Editing a minibinder against a 6-pyruvoyl tetrahydropterin synthase family protein

The target is a 6-pyruvoyl tetrahydropterin synthase family protein from Betaproteobacteria, or possibly one domain of it: MFETSTAGSRRDASGFTIWKELRFEAACPFDDAGRYTGHSYLTRLYLHGSQLDVHAGWLRDFAEVKAIFKPIYQQLDHYALDCISDLSTYDNGSLAAWLVGQLNDTLPELRAVEVFESEQRGAAAYVQRSCDVHC

The starting design is a minibinder of 69 residues: MSEEEAKEFEERIEALRRRARSLLAEIDEAKGRPDFSPESPEYRELLSDLEQVTSNLTALKQEYREAQQ

Predicted complex (target, then binder):
């Protein structure tokens, strides 16, 4: 079961940024002796939209974000991070970048992912946009 | 893996990406209707379809990565 905890918004000159937080529990490889440290990870997805109030408020409803994130959550929650075949380093930044790669294909509003292993330790990765006008 | 196999994977991945984008457009269209309800079977089915497509995309990307090794 994956969990959402908070959502918010902030207006800027080019539109709105909202965020959605999702939590999962995973084991991070600790050393070369096969030991693991367990973390309660918080992920924060930052979404940008230019039209907030067209029909239903936010451009992307949180139920829709959850549907996109659920298969990713199922790979992460209650697993060791070295189970992810294309993740070779396990710091918060590496995990954030991996999440961007997983989500960028299907979540066009995504701007950034933050990953926190604790309240005091986290990292962010940012979406590198290429122009794709046919979408 | 051969160039032909890689191209086949990439085409399948792109097809799933297009399907996901199409589902998001259908969701936006449904939400724009004056009688929209988040409890409607139509909206719920679109969310379920989106979940299935993203699950299939995730699985296919993993299969592709494993085939590259």
């Amino acid at each position: 079961m994956f969990e959402t905890s908070t959502a918010g918004s902030r207006r800027d000159a080019s539109g709105f940024t909202i965020w959605k937080e999702l939590r999962f529990e995973a084991a991070c490889p600790f050393d070369d002796a096969g030991r693991y440290t367990g973390h309660s990870y918080l992920t924060r997805l930052y979404l940008h939209g230019s039209q907030l109030d067209v029909h239903a408020g936010w451009l992307r409803d949180f139920a829709e974000v959850k549907a996109i994130f659920k298969p990713i959550y199922q790979q992460l929650d209650h697993y060791a991070l070295d189970c992810i075949s294309d993740l070779s380093t396990y710091d918060n930044g590496s995990l954030a970048a991996w999440l961007v790669g997983q989500l960028n294909d299907t979540l066009p509003e995504l701007r950034a992912v933050e990953v926190f292993e604790s309240e005091q330790r986290g990292a962010a990765a940012y979406v590198q946009r290429s122009c794709d006008v046919h979408c | 893996m051969s160039e032909e196999e890689a191209k086949e994977f990439e085409e399948r991945i792109e097809a799933l990406r297009r399907r996901a984008r199409s589902l998001l457009a259908e969701i936006d269209e449904a939400k724009g209707r004056p009688d929209f309800s988040p409890e409607s079977p139509e909206y719920r089915e679109l969310l379920s379809d989106l979940e299935q497509v993203t699950s299939n995309l995730t699985a296919l990307k993993q299969e592709y990565r494993e085939a590259q090794q």

The site on the target includes a helical stretch from Ala63 to Gln75, with nonpolar Ala67, Ile68, Pro71 and Ile72, and another carrying Trp98, Gly101 and Gln102. Nearby loops supply Arg60, Asp61, Ser85, Asp86, Asp105, Thr106 and Pro108. The binder meets this surface with two helices, and each variant is compared with the current lead, the best design so far. All structures and binding effects here are computed, and none has been measured.

Q: Is p.Ala20Tyr + p.Lys61Tyr bad news for binding?

A: Yes, it is predicted to be very bad news. The binder's Ala20, in the first helix, rests against the target's Thr106, and its Lys61, in the second, forms a salt bridge with the target's Asp105. With tyrosines in their place, the binder cannot be reliably positioned. Crowding and a lost charge pair are both plausible causes, which this variant cannot separate.

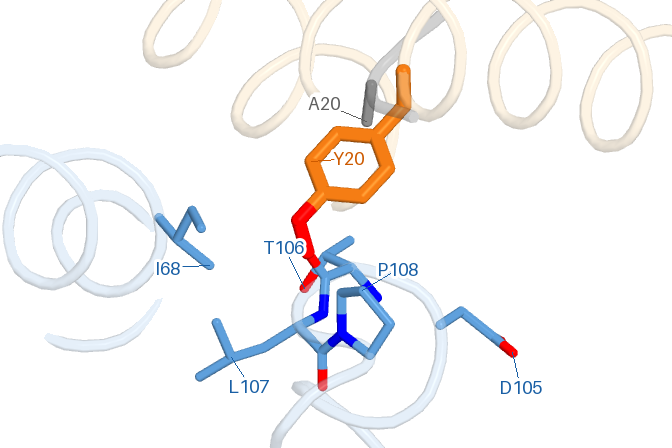
The p.Ala20Tyr edit near the target's Ile68, Asp105 and Thr106, with the old side chain gray, the new one orange and target residues blue. These views use one predicted model apiece and draw its polar contacts as dashes; only those that persist from model to model count as bonds in the text.

Q: What does p.Arg21Leu + p.Lys61Glu do to binding?

A: It severely impairs predicted binding. The binder's Arg21, in the first helix, only grazes the target's Asp105, while Lys61 pairs with it. The edits remove positive charge near that aspartate and add a negative one, and no dependable complex emerges. Repulsion is a reasonable guess, though either edit could contribute.

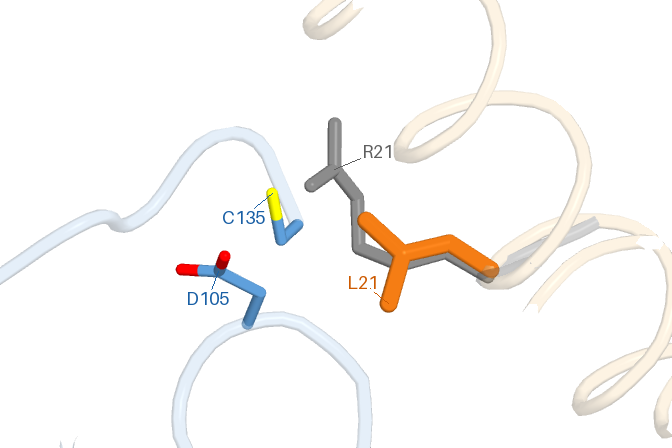
The p.Arg21Leu edit near the target's Asp105 and Cys135, with the variant laid onto the earlier design's pose.

Q: Would the p.Leu24Phe + p.Glu51Phe variant bind more weakly than the current lead, or more strongly?

A: Far more weakly, by prediction. The binder's Leu24 leans on the target's Arg60 from the first helix, and its Glu51 makes a salt bridge with the target's Lys70 from the second. The variant has no convincing placement. The rigid rings may be too bulky here, but neither can be singled out.

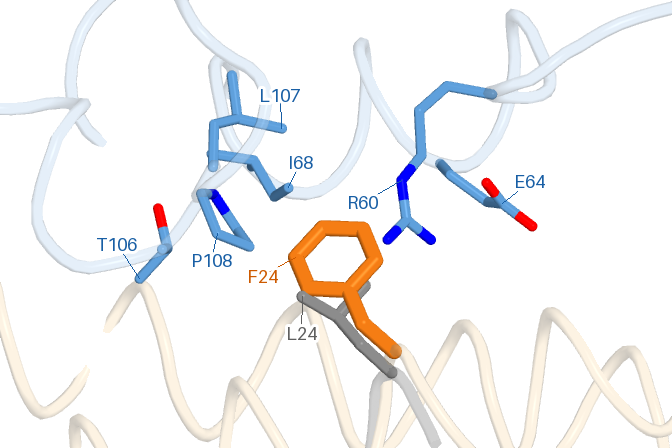
The p.Leu24Phe edit among the target's Arg60, Glu64, Ile68 and Pro108.

Q: If p.Glu66Asp were made, would you call the result a stronger or weaker binder?

A: Neither; its predicted binding is comparable. Near the end of the binder's second helix, Glu66 just brushes the target's Ser85. The shorter aspartate keeps no lasting contact, and the binder's Arg65 also leaves Ser85. These peripheral contacts seem to contribute little.

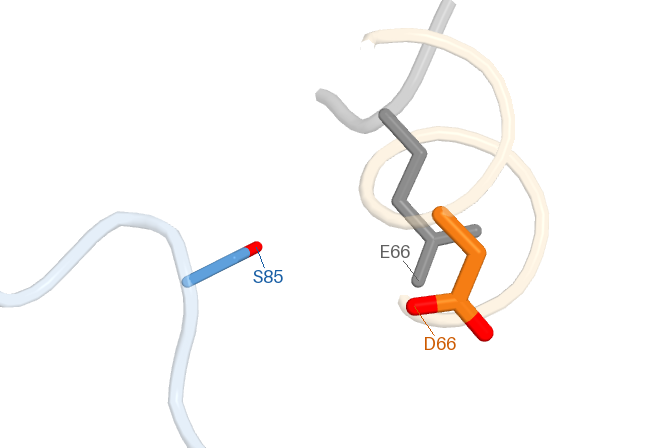
The p.Glu66Asp edit beside the target's Ser85.

Q: Does p.Lys61Ile favour or disfavour binding?

A: It strongly disfavours binding in the model. Isoleucine cannot replace the salt bridge from the binder's Lys61 to the target's Asp105, and the binder's placement becomes uncertain. This time the edit stands alone. Tyrosine and glutamate also remove the positive charge, so losing this pairing could account for all the setbacks involving position 61.

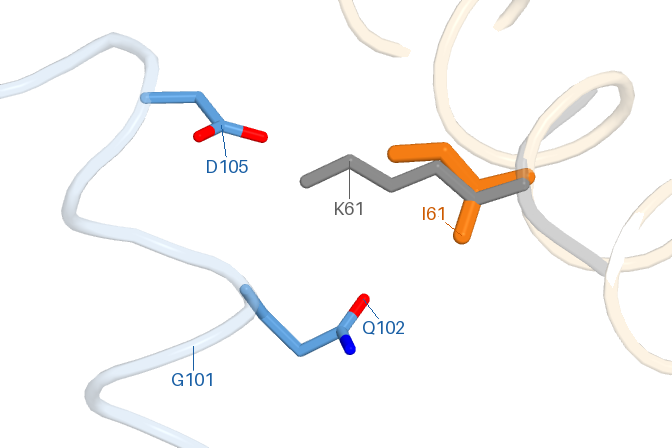
The p.Lys61Ile edit near the target's Gly101, Gln102 and Asp105, with the variant laid onto the earlier design's pose.

Q: Is p.Ile27Met bad news for the binder?

A: No, the prediction is neither good nor bad. At position 27 of the binder's first helix, methionine lies against the target's Glu64 as isoleucine does. Elsewhere, the binder's Arg21 reaches the target's Thr106 and Pro108, but its Lys31 nears the like-charged target Arg60 and its Arg65 loses the target's Ser85. The shifts may cancel, and the starting design remains the current lead.

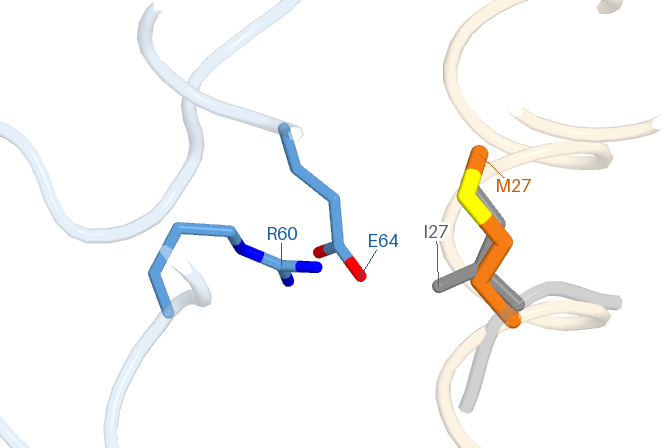
The p.Ile27Met edit next to the target's Arg60 and Glu64.

Q: How does p.Glu51Ser + p.Gln62Lys affect binding?

A: It enhances predicted binding, and both edits enter the current lead. In the binder's second helix, position 51 trades its salt bridge with the target's Lys70 for a hydrogen bond to the backbone of the target's Ala67. Position 62 goes from skimming the target's Gln75 and Ser85 to skimming Ser85 and Asp86, bringing positive charge near an acid.

The wider interface shifts too. The binder's Leu24 moves from the target's Arg60 to Pro108, and its Leu47 gains the target's Ala67. Its Thr54 gives up a hydrogen bond to that alanine's backbone and meets the target's Pro71, while its Thr58 leaves the target's Gln75. A small serine may let the helix settle more snugly, but the credit belongs to the pair.

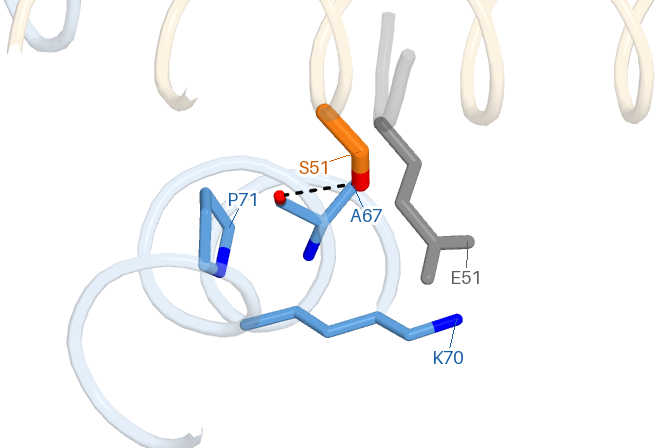
The p.Glu51Ser edit facing the target's Ala67, Lys70 and Pro71.

Q: Would p.Thr54Ile bind more weakly than the current lead, or more strongly?

A: Much more weakly, the model suggests. Midway along the binder's second helix, Thr54 nestles against the target's Ile68, Pro71 and Ile72. Isoleucine looks like a natural match for these nonpolar neighbours, yet it leaves no trustworthy binding arrangement. The space may be too tight, or the threonine hydroxyl may be needed so close to the target's backbone.

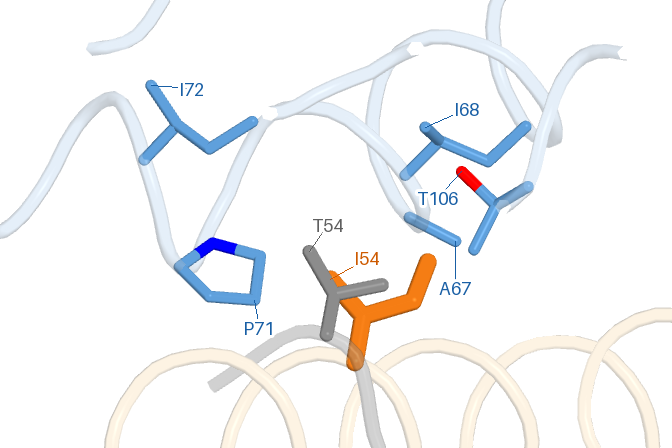
The p.Thr54Ile edit among the target's Ala67, Ile68, Pro71 and Ile72.

Q: With p.Arg65Phe, would you call the result a stronger or weaker binder?

A: Stronger, as computed, and the edit is carried forward. Late in the binder's second helix, Arg65 forms a salt bridge with the target's Asp86. Phenylalanine gives that up and lies across both Ser85 and Asp86. A broad ring covering this loop may be worth more than an exposed charge pair, for which water competes.

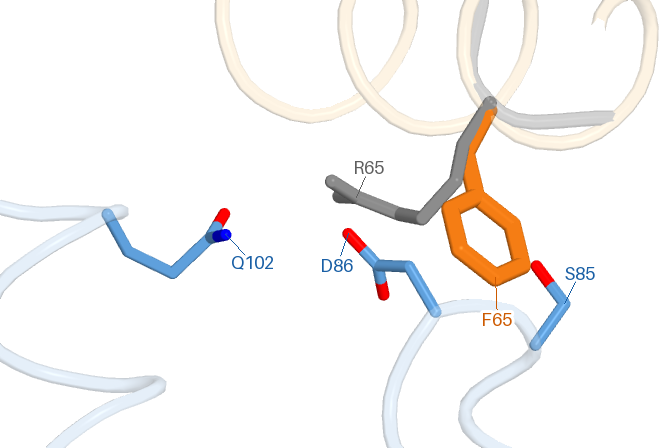
The p.Arg65Phe edit near the target's Ser85, Asp86 and Gln102.

Q: Does p.Leu50Ile favour or disfavour binding?

A: It favours predicted binding and joins the current lead. Both side chains reach from the binder's second helix to the target's Ile68, and the only new contact is a distant one, between the binder's Lys62 and the target's Asp86. Isoleucine branches nearer the backbone and may fit better, though the contacts do not establish why it helps.

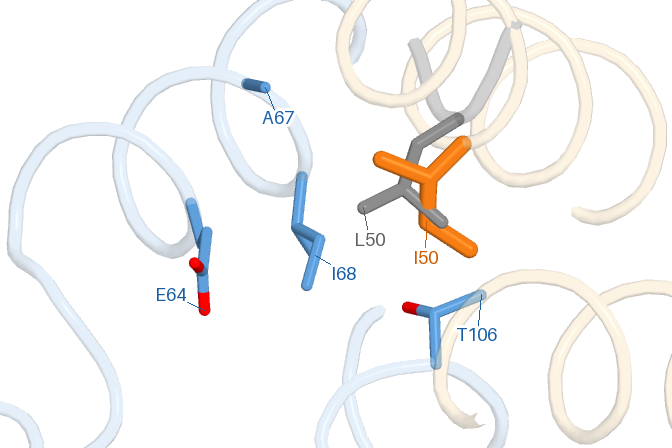
The p.Leu50Ile edit near the target's Glu64, Ala67 and Ile68.

Q: Does p.Arg12Gln spell trouble for binding?

A: No, it is predicted to make little difference. Position 12, in the binder's first helix, has no persistent target contact as arginine or glutamine, so its charge appears dispensable.

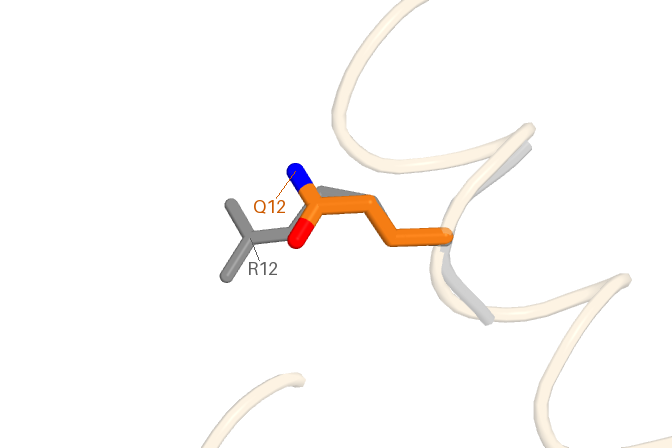
The p.Arg12Gln edit, with no target residue close enough to draw.

Q: What does p.Arg44Gln do to binding?

A: It leaves computed binding essentially unchanged. Neither residue at position 44, early in the binder's second helix, holds on to the target, which probably explains why the swap is tolerated.

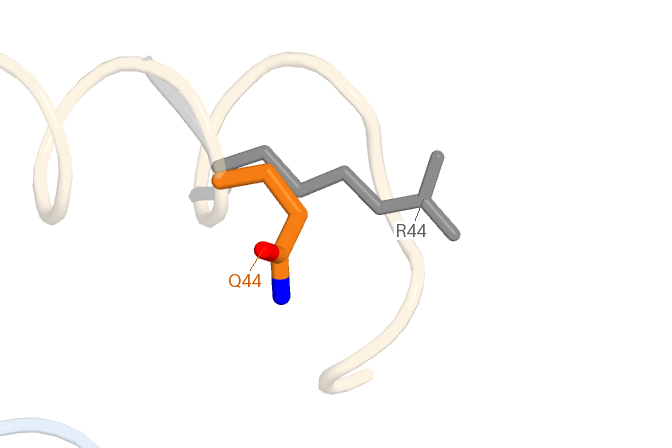
The p.Arg44Gln edit, with no target residue near enough to be shown.

Q: Would the p.Lys31His variant bind more weakly than the current lead, or more strongly?

A: Probably neither; the predictions are roughly equal. From the end of the binder's first helix, Lys31 forms salt bridges with the target's Asp61 and Glu64 and a hydrogen bond to the backbone of its Leu59. Histidine loses these, but rests against Asp61 and hydrogen bonds to Glu64. A polar partner seems sufficient here, even without a full charge. The current lead keeps its lysine.

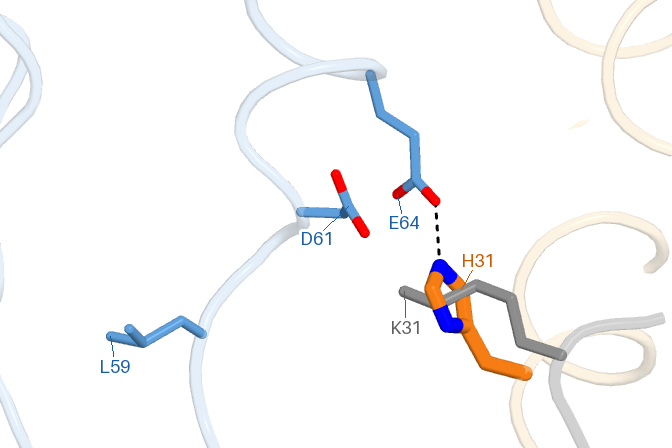
The p.Lys31His edit beside the target's Leu59, Asp61 and Glu64.

Q: If p.Leu57Ala were made, would the binder be stronger or weaker?

A: Neither, according to the model, and the edit is not kept. Leu57, in the binder's second helix, has only glancing contact with the target's Asp105 and Thr106, and alanine has nothing lasting. The binder's Ile13 gains the target's Asp105, its Asp28 nears the target's Glu64, and its Glu66 loses a hydrogen bond to the target's Ser85. The leucine apparently bears little of the load.

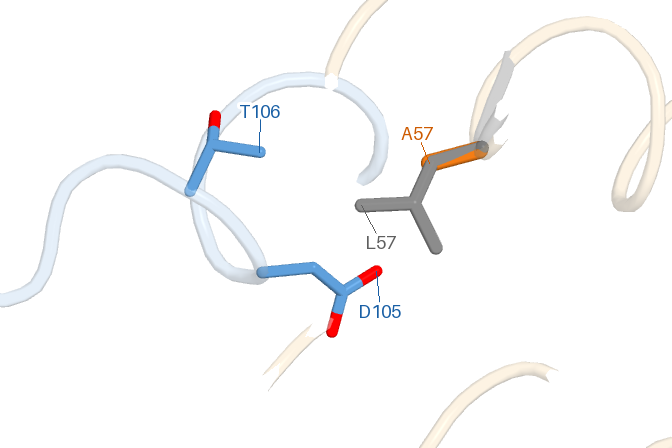
The p.Leu57Ala edit near the target's Asp105 and Thr106.

Q: Does p.Ile27Leu favour or disfavour binding?

A: It disfavours predicted binding. Leucine keeps the contact that the binder's Ile27 makes with the target's Glu64. However, the binder's Asp28 approaches that same acid, and its Thr54 loses a hydrogen bond to the backbone of the target's Ile68. Since methionine is tolerated in the starting design, leucine's particular shape may nudge the binder out of position, although the local contact does not explain the difference.

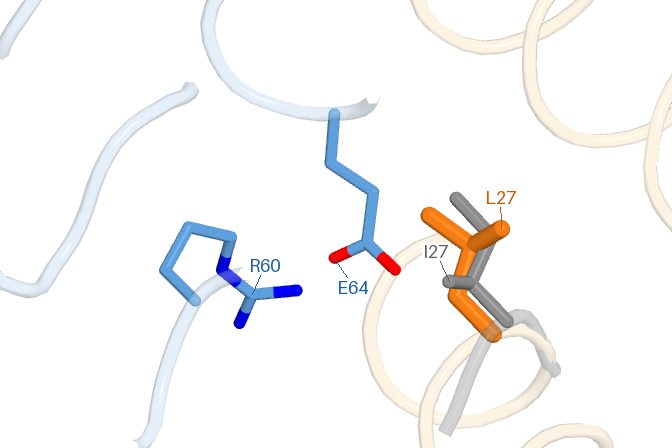
The p.Ile27Leu edit next to the target's Arg60 and Glu64.

Q: Is p.Thr58Glu bad news for binding?

A: Yes, the predicted loss is large. Thr58, in the binder's second helix, hydrogen bonds to the target's Gln102, whereas glutamate lies against the target's nonpolar Pro71 and Ile72. The binder's Thr54 and Lys62 lose hydrogen bonds to the target's Ile68 backbone and Gln75, respectively, and its Tyr43 stops resting on the target's Glu64. A longer, charged side chain in this nonpolar setting probably unsettles the whole helix.

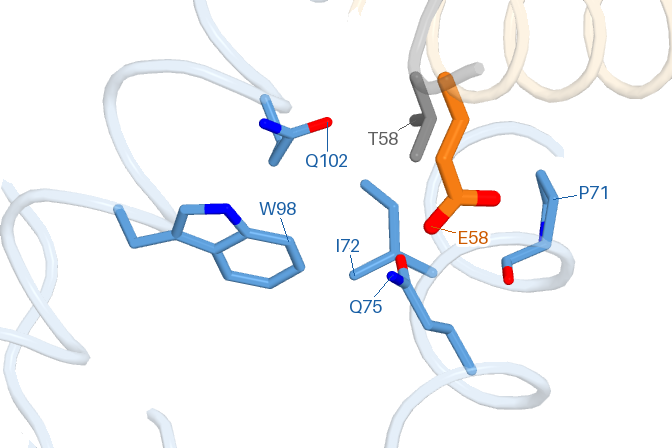
The p.Thr58Glu edit among the target's Pro71, Ile72, Gln75, Trp98 and Gln102.

The best design overall carries p.Leu50Ile + p.Glu51Ser + p.Gln62Lys + p.Arg65Phe. It is predicted to bind far better than the start, with a confidently modelled interface.

Its sequence is: MSEEEAKEFEERIEALRRRARSLLAEIDEAKGRPDFSPESPEYRELLSDISQVTSNLTALKKEYFEAQQ

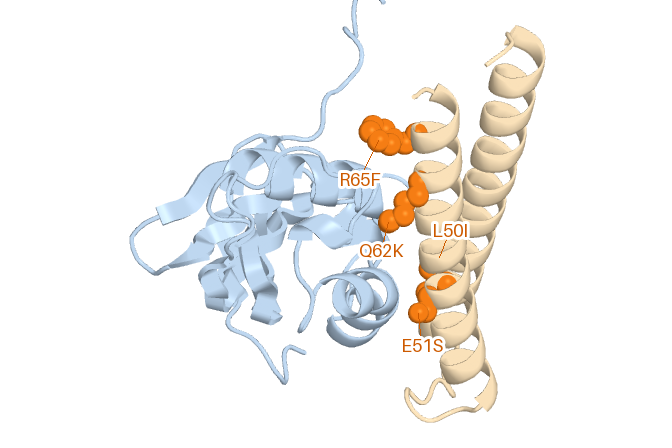
The whole final complex, with the target pale blue, the binder pale orange and side chains that differ from the start as orange spheres.

The predictions favour a binder whose second helix fits closely along the target. They prefer the binder's Ile50 against the target's Ile68, and small hydroxyl side chains at binder positions 51, 54 and 58, which hydrogen bond to the target's Ala67 backbone, Ile68 backbone and Gln102. The binder's Lys61 supplies positive charge to the target's Asp105, while its Lys62 and aromatic Phe65 meet the target's Asp86 loop. Ser51 and Lys62 are supported only as a pair.

On the binder's first helix, the models accept isoleucine or methionine at 27 and lysine or histidine at 31, facing the target's Glu64. Binder positions 12, 44, 57 and 66 tolerate the edits tried. The predictions argue against giving up Lys61 or putting isoleucine at 54, glutamate at 58 or leucine at 27. Aromatic rings at 20, 24 and 51 also call for caution, though each is tested only alongside another edit.